Biochemist: How does the starting minibinder sit on its target, a CLASP N-terminal domain-containing protein from malvids?

The target is: MTCSDIFNAYGEKLLEEPYLEAVDDLLLQLLVEASPQDKKFVCEEADKALNTMVNSVARLPLLRKLQTYVCQRNPCVRAKAAVFTSNCVSKMELSEIEEFGMVLIVQMAADLLSDKMPEAREAARSMVNSVYNKFTCNGEEKEEQGNRKEAWQKFCEKNVTGPNAQAMVKIVSSP

The starting design is: LRSAADEWYEQLLRNLEREFRYRRGGDDDDDDDIEDELRKAKKRIRRLADPLSNLVEALEENQ

Structure prediction before any mutation:
């Protein structure tokens, strides 16, 4: 894959000037063409390139760009953006999550929980679990696992709507 | 570097032409539908390849 070869070779630099405009255009077209259609090899090649991008490009700037596409009116582009946002979050360390903004990730997931697209709703659930796995995992002992869920509930209630907070507590309490 | 962008475009185009080669042996009514589908697929391939070419150009200018 030649697009993937570029991502693997130059990933560290691609989300900086002077490459930003070209990368923005490429990301949009990959999200559009990765959307399910009557095909096939084009959709699969776009999806493959997006997977390579997530694994090779600077994660925090990429997540900031994906955040703008998660709000897109086009449901297929939004769903794909949500999937690759979830992939990014799942690979982030706690320090990266905190640098981006844990509240922002949780609010983004909350908006996607009621998305029309099943793929977007699944991505939102995955994002919630990824954030929870890093939530207070540093130095916490087993007796604080109950306290972690209580802290999670308070965190969610503070930052998202009541129904979404209840959903996020339910997600991390069951499979 | 330039070769990476050209290679991807040509690979996608070759795969597209291989996929549609078999269909062109059908009857005439299918040919119109097939040609329209082919045209749409080429447009999608160009929409992917053109941004990559622009990125490669920027990379070459800033080495």
């Amino acid at each position: 894959m030649t697009c993937s070869d570029i991502f693997n070779a130059y990933g560290e630099k691609l989300l900086e000037e002077p490459y930003l405009e070209a990368v923005d255009d490429l990301l949009l077209q990959l999200l559009v063409e990765a959307s399910p259609q009557d095909k096939k090899f084009v959709c699969e090649e776009a999806d493959k390139a997006l997977n390579t991008m997530v694994n090779s490009v600077a994660r925090l700037p990429l997540l900031r760009k994906l955040q703008t596409y998660v709000c897109q009116r086009n449901p297929c582009v939004r769903a794909k953006a949500a999937v690759f946002t979830s992939n990014c979050v799942s690979k982030m360390e706690l320090s990266e999550i905190e640098e981006f903004g844990m509240v922002l990730i949780v609010q983004m997931a909350a908006d996607l929980l009621s998305d029309k697209m099943p793929e977007a709703r699944e991505a939102a659930r995955s994002m919630v679990n990824s954030v929870y796995n890093k939530f207070t995992c540093n130095g916490e002992e087993k007796e604080e696992q109950g306290n972690r869920k209580e802290a999670w509930q308070k965190f969610c209630e503070k930052n998202v709507t009541g129904p979404n907070a209840q959903a996020m507590v339910k997600i991390v309490s069951s499979p | 570097l330039r070769s990476a962008a050209d290679e991807w475009y040509e690979q996608l185009l070759r795969n597209l032409e291989r996929e549609f080669r078999y269909r062109r042996g059908g009857d005439d009514d299918d040919d119109d539908d097939i040609e329209d589908e082919l045209r749409k697929a080429k447009k999608r391939i160009r929409r992917l390849a053109d941004p990559l070419s622009n990125l490669v150009e920027a990379l070459e200018e800033n080495q």

Structural biologist: It uses two helices. The first touches target Thr2, Cys3, Ile6, Phe41 and Glu45. The second runs from target Lys39 past Glu33 to Tyr19, laying binder Leu48, Leu52, Leu55 and Leu59 against a largely hydrophobic surface. All structures and binding changes here are computed predictions, not measurements.

Biochemist: What about L1G/R23K/L48F? Binder Leu1 touches target Tyr10, Arg23 lies near target Lys39, and Leu48 rests against target Gln29, Leu30 and Glu33.

Structural biologist: By the model, this variant is less likely to bind than the start. It has no reliable placement, so crowding by the larger phenylalanine is only a guess.

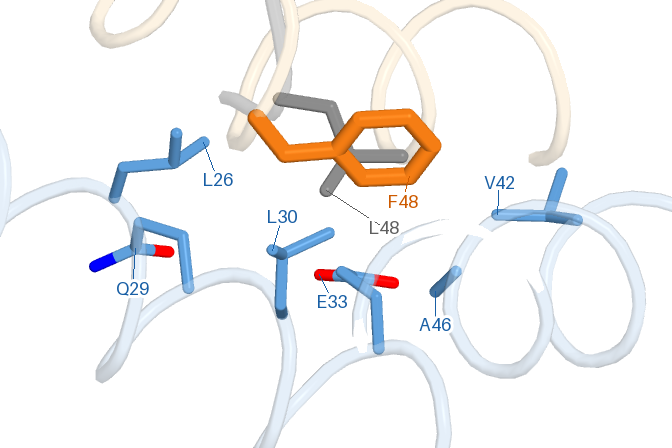
L48F, old side chain gray and new orange, with target residues including Gln29, Leu30 and Glu33 in blue. Only one of the repeated predictions is pictured each time, with dashes for its possible hydrogen bonds; a bond that most other predictions lack is treated as absent in the text.

Biochemist: And W8S/R44Q/L55E? Binder Trp8 covers target Thr2 and Cys3, Arg44 forms a salt bridge with target Glu33, and Leu55 sits among target Leu14, Tyr19, Ala22 and Val23.

Structural biologist: The model makes it far less likely to bind than the start, and cannot place it with confidence. Shrinking an aromatic, removing a salt bridge and putting charge in a hydrophobic pocket could each cost something.

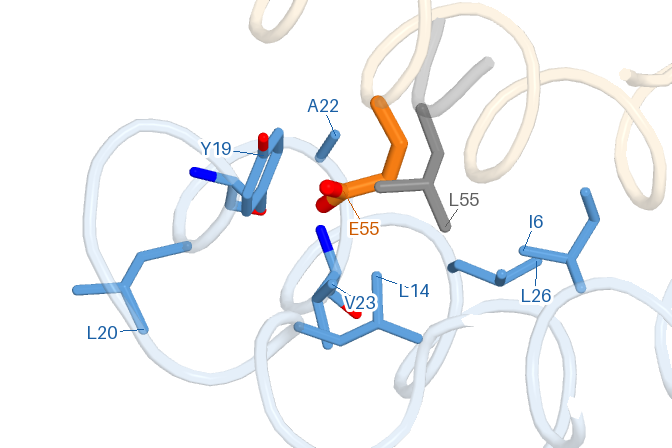
L55E, overlaid on the earlier design's pose, among target Leu14, Tyr19, Ala22 and Val23.

Biochemist: E19Q/L48F/L55I changes two of those leucines again, plus binder Glu19, which grazes target Lys39 and Phe41. What happens?

Structural biologist: Predicted binding is less likely, so the start remains the running best. No dependable pose explains why. Both variants containing L48F lose ground, but neither isolates it.

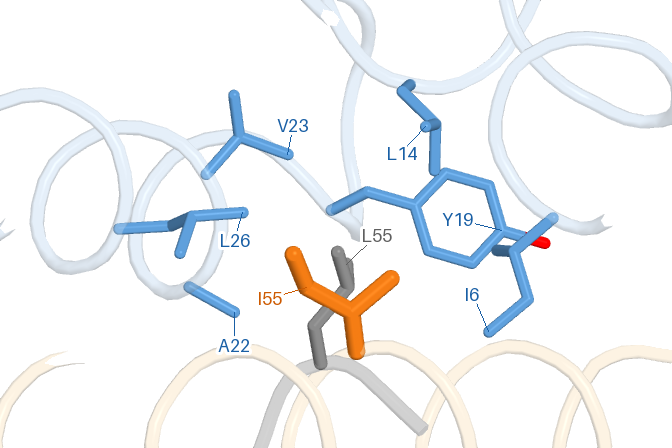
L55I beside target Leu14, Tyr19, Ala22 and Val23.

Biochemist: What of E37K/P51K/N62H, along the second helix? Binder Glu37 pairs with target Lys39 but lies near target Asp38. Binder Pro51 touches target Asp25, Leu26 and Gln29, and binder Asn62 meets target Pro18 and Tyr19.

Structural biologist: It is more likely to bind, by the model, and becomes the running best. Binder Lys37 has no stable partner, Lys51 keeps proline's neighbours, and His62 adds a backbone hydrogen bond with target Tyr19. Replacing proline may steady the helix, and positive charge may suit the nearby aspartates.

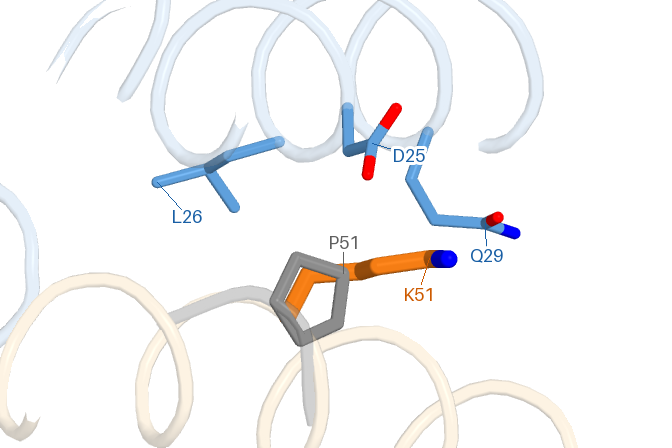
P51K beside target Asp25, Leu26 and Gln29.

Biochemist: And E7R/L12F/L16A, on the first helix? Binder Glu7 hydrogen-bonds to the backbone of target Met1. Both leucines touch target Phe41, and Leu12 also reaches target Glu45.

Structural biologist: Binding becomes far less likely in the model. The pose is uncertain, though enlarging one leucine and shrinking the other might spoil the fit around target Phe41.

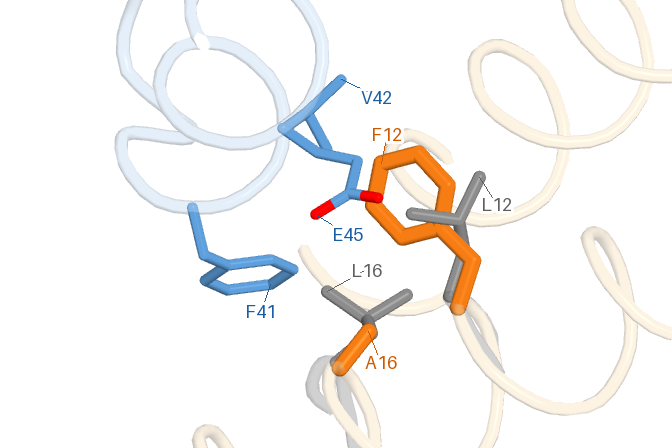
L12F/L16A near target Phe41, Val42 and Glu45.

Biochemist: What does R44H do alone? Binder Arg44 lies against target Val42 as well as bridging to target Glu33.

Structural biologist: The model rates it more likely to bind, and it is carried forward. Binder His44 hydrogen-bonds to target Glu33 and contacts target Lys39 and Val42. A compact, mostly neutral ring probably suits this spot between opposite charges.

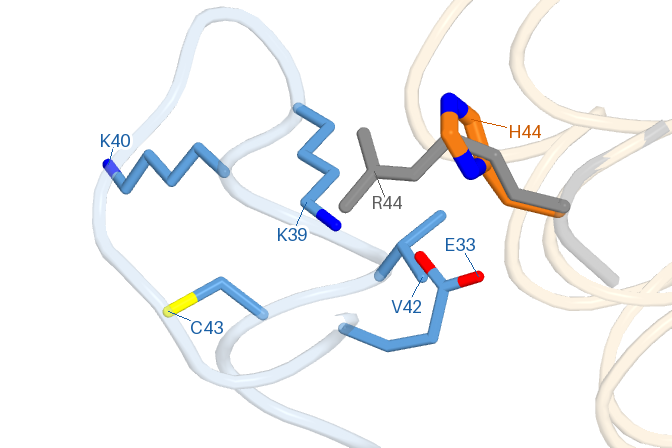
R44H among target Glu33, Lys39 and Val42.

Biochemist: How about W8Y/N15G/D32A? Binder Trp8 touches target Thr2 and Cys3, Asn15 touches target Phe41, and Asp32 has no lasting contact.

Structural biologist: It is about as likely to bind, by the model, so the running best stands. Binder Tyr8 keeps tryptophan's partners, suggesting another aromatic can serve. Gly15 only brushes target Phe41, while new hydrogen bonds from binder Glu19 and Arg23 to the target backbone may offset packing lost elsewhere.

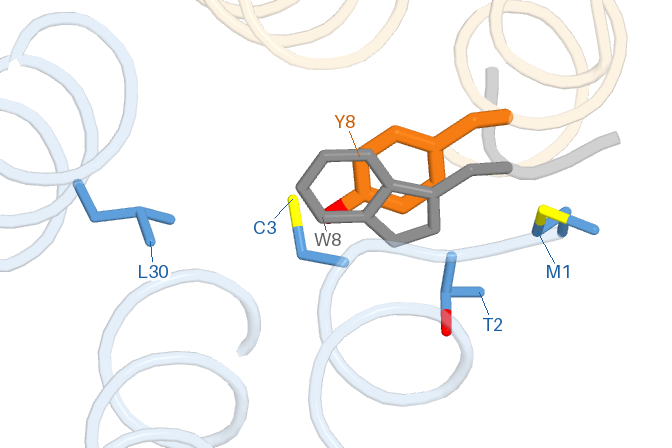
W8Y beside target Thr2 and Cys3.

Biochemist: And N15L/L16R/L52T/L55W? Binder Asn15 and Leu16 contact target Phe41, Leu52 contacts target Cys3 and Ile6, and Leu55 fills the pocket at target Leu14, Ala22 and Val23.

Structural biologist: That variant is predicted to be much less likely to bind, and has no trustworthy pose. Tryptophan may overfill the pocket, while threonine and arginine offer poorer hydrophobic packing.

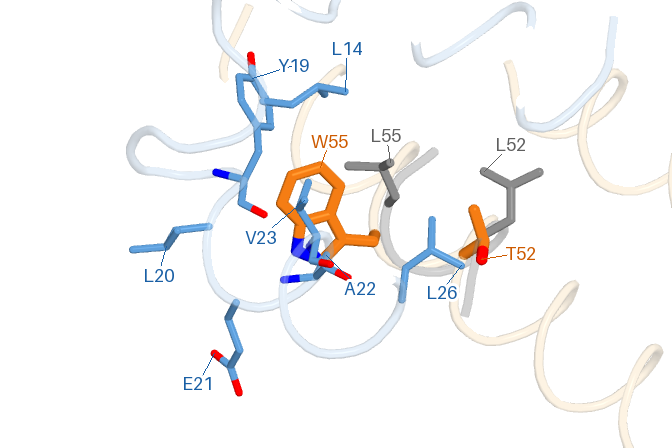
L52T/L55W, overlaid on the earlier design's pose, near target Leu14, Ala22, Val23 and Leu26.

Biochemist: What about Q11F/N15G? Binder Gln11 hardly reaches target Thr2, and Asn15 still leans on target Phe41.

Structural biologist: This pair is more likely to bind, by the model, and joins the running best. Binder Phe11 lies against target Phe41 and Glu45, and binder Glu19 and Ile45 gain contacts nearby. The ring plausibly covers surface that glycine leaves open, though neither swap is tested alone.

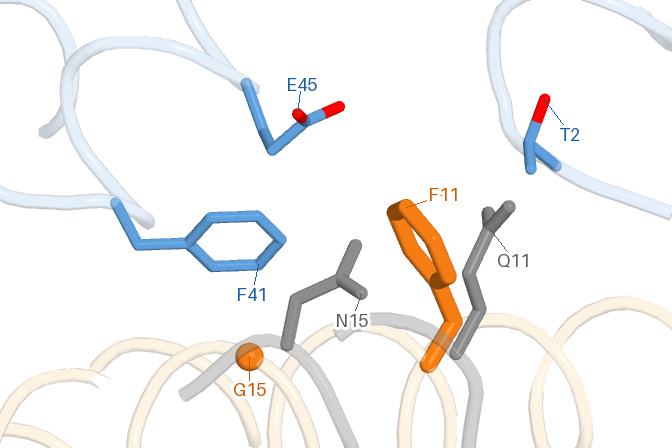
Q11F/N15G with target Thr2, Phe41 and Glu45.

Biochemist: And L12N/K51E/N54D? Binder Leu12 touches target Glu45, Lys51 lies along target Asp25, Leu26 and Gln29, and Asn54 skims target Ala22.

Structural biologist: The model finds binding less likely. Binder Glu51 keeps those neighbours but brings negative charge beside target Asp25, while Asn12 and Asp54 make only faint contact. Repulsion and lost packing probably both contribute.

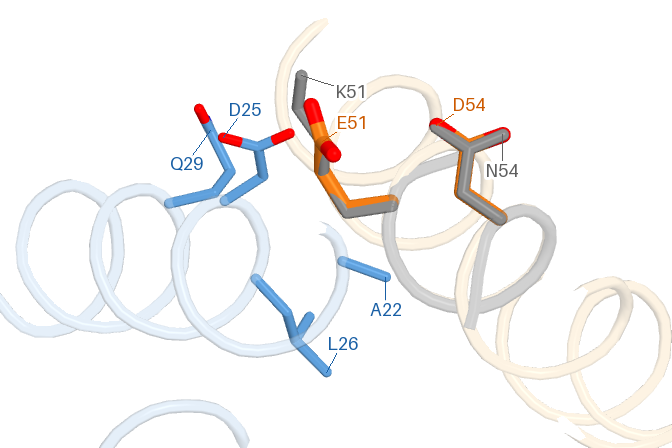
K51E/N54D near target Ala22, Asp25, Leu26 and Gln29.

Biochemist: What of E19S/R23K/I45R? Binder Glu19 touches target Lys40 and hydrogen-bonds to the backbone of target Phe41. Binder Arg23 grazes target Asp38, and Ile45 rests on target Val42.

Structural biologist: It comes out far less likely to bind, and the model settles on no clear pose. Serine may be too short for that hydrogen bond, and arginine is a poor partner for valine.

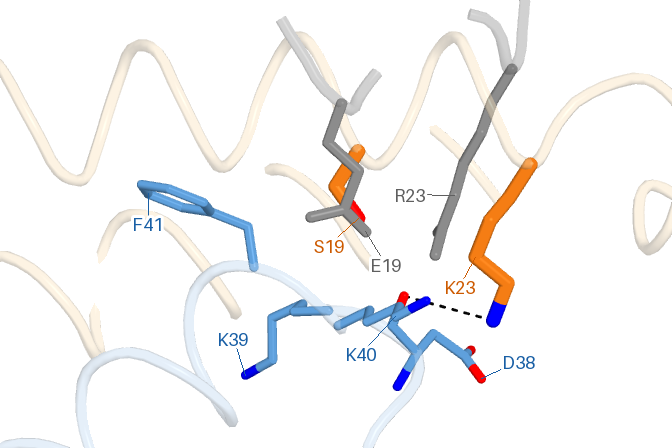
E19S/R23K beside target Asp38, Lys39, Lys40 and Phe41.

Biochemist: How does R47I/L52F/N54R fare? Binder Arg47 touches target Gln29, Leu52 touches target Cys3, and Asn54 just reaches target Ala22.

Structural biologist: The modelled likelihood of binding is essentially unchanged, so the running best stays. Binder Ile47 keeps arginine's contact, Phe52 adds target Ile6 and Leu26, and Arg54 forms a salt bridge with target Asp25. The contacts don't explain the absence of a gain.

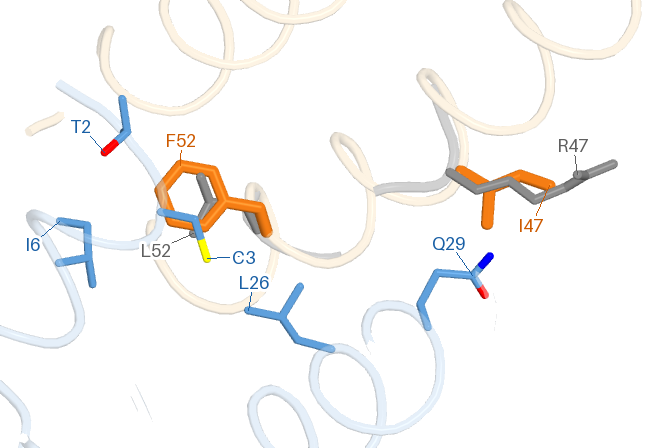
R47I/L52F near target Cys3, Ile6, Leu26 and Gln29.

Biochemist: And G25A/D29E/N54R/E60I? Apart from Asn54 brushing target Ala22, none of these binder residues has a consistent contact.

Structural biologist: By the model it is more likely to bind, and all four swaps are kept. Binder Arg54 only grazes target Ala22 and Asp25, and binder Glu29 approaches the like-charged target Asp38. However, binder Arg23 gains a salt bridge to that aspartate, and Leu55 regains target Tyr19. The benefit may be indirect, perhaps through alanine stabilizing the first helix.

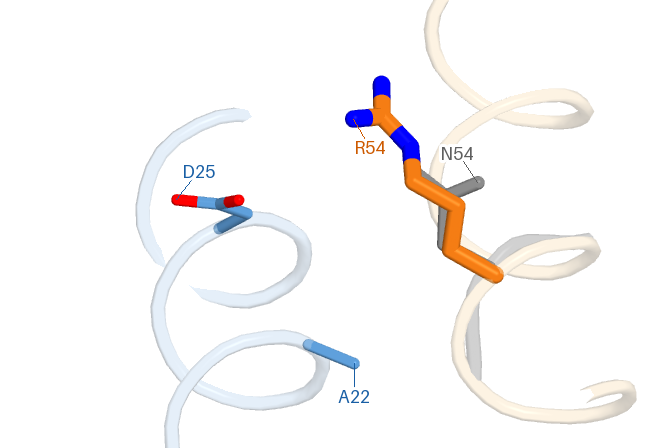
N54R near target Ala22 and Asp25.

Biochemist: What about R23L/H44Q/I45V/L59Y? Binder Arg23 bonds to target Asp38, and His44 to target Glu33. Binder Ile45 meets target Val42, and Leu59 meets target Tyr10 and Tyr19.

Structural biologist: This one is less likely to bind, the model says. Binder Tyr59 adds target Lys13 and Leu14, but Leu23 loses contact, Gln44 lacks the hydrogen bond, and Val45 scarcely reaches target Val42. Those losses seem to outweigh the added packing.

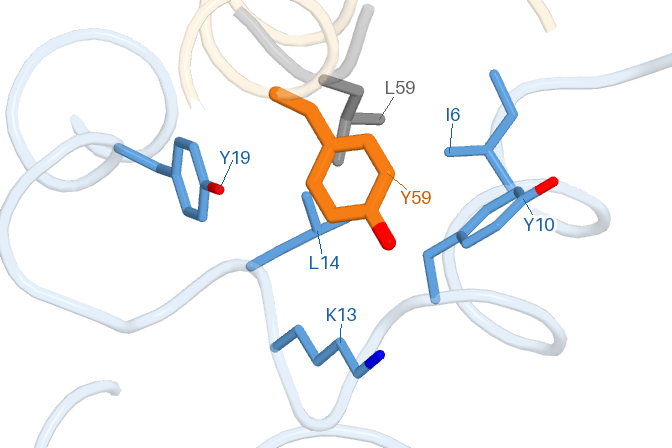
L59Y among target Tyr10, Lys13, Leu14 and Tyr19.

Biochemist: And G26A/D27G/A41G? Binder Gly26 and Asp27, where the first helix becomes loop, have no regular target partners, while Ala41 touches target Lys39.

Structural biologist: Binding is more likely by the model, making this the running best. Binder Gly41 has little contact with target Lys39, which binder Leu16 and Phe20 now press against. Removing a methyl group may let that lysine settle differently, though the other swaps could matter too.

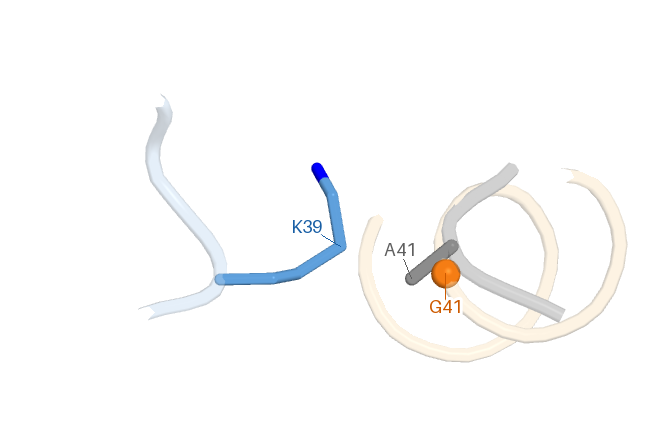
A41G beside target Lys39.

Biochemist: What of E19P/R23M/G41H/R54H? Binder Glu19 and Arg23 hydrogen-bond to the backbone at target Asp38, Lys40 and Phe41. Binder Gly41 skims target Lys39, and Arg54 now bridges to target Glu21 and Asp25.

Structural biologist: The model judges it far less likely to bind. Binder His41 bonds to the backbone of target Asp38, but Pro19, Met23 and His54 lose their predecessors' polar links, and binder Leu16 and Phe20 leave target Lys39. These losses probably add up, and proline may also distort the helix.

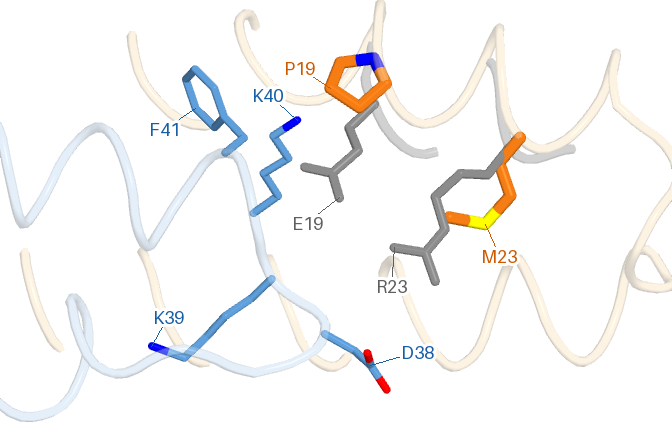
E19P/R23M beside target Asp38, Lys39, Lys40 and Phe41.

Biochemist: Which design is best overall?

Structural biologist: The one carrying Q11F/N15G/G25A/G26A/D27G/D29E/E37K/A41G/R44H/P51K/N54R/E60I/N62H. By the model, it is far more likely to bind than the start, with a confidently predicted interface.

Its sequence is: LRSAADEWYEFLLRGLEREFRYRRAAGDEDDDDIEDKLRKGKKHIRRLADKLSRLVEALIEHQ

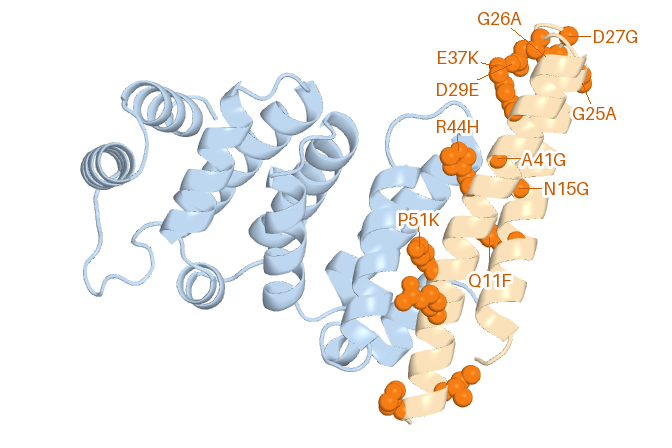
The final complex, target pale blue and binder pale orange, with side chains that differ from the start as orange spheres.

Biochemist: So what does this target want from a binder?

Structural biologist: The predictions favor leucines at binder positions 48, 52, 55 and 59 along the target's hydrophobic surface, aromatics at 8 and 11, and Ile45 against target Val42. Around the target's Asp38 to Phe41 stretch, they favor binder Glu19 and Arg23 for hydrogen bonding, with a small residue at binder position 41. Binder His44 suits target Glu33, and positive side chains at binder positions 37, 51 and 54 suit target Asp38, Asp25 and Glu21.

They disfavor charge or great bulk at binder position 55, acids facing target Asp25, proline within the helices, and possibly phenylalanine at 48. Since only R44H is tested alone, the other preferences are inferences from combined swaps.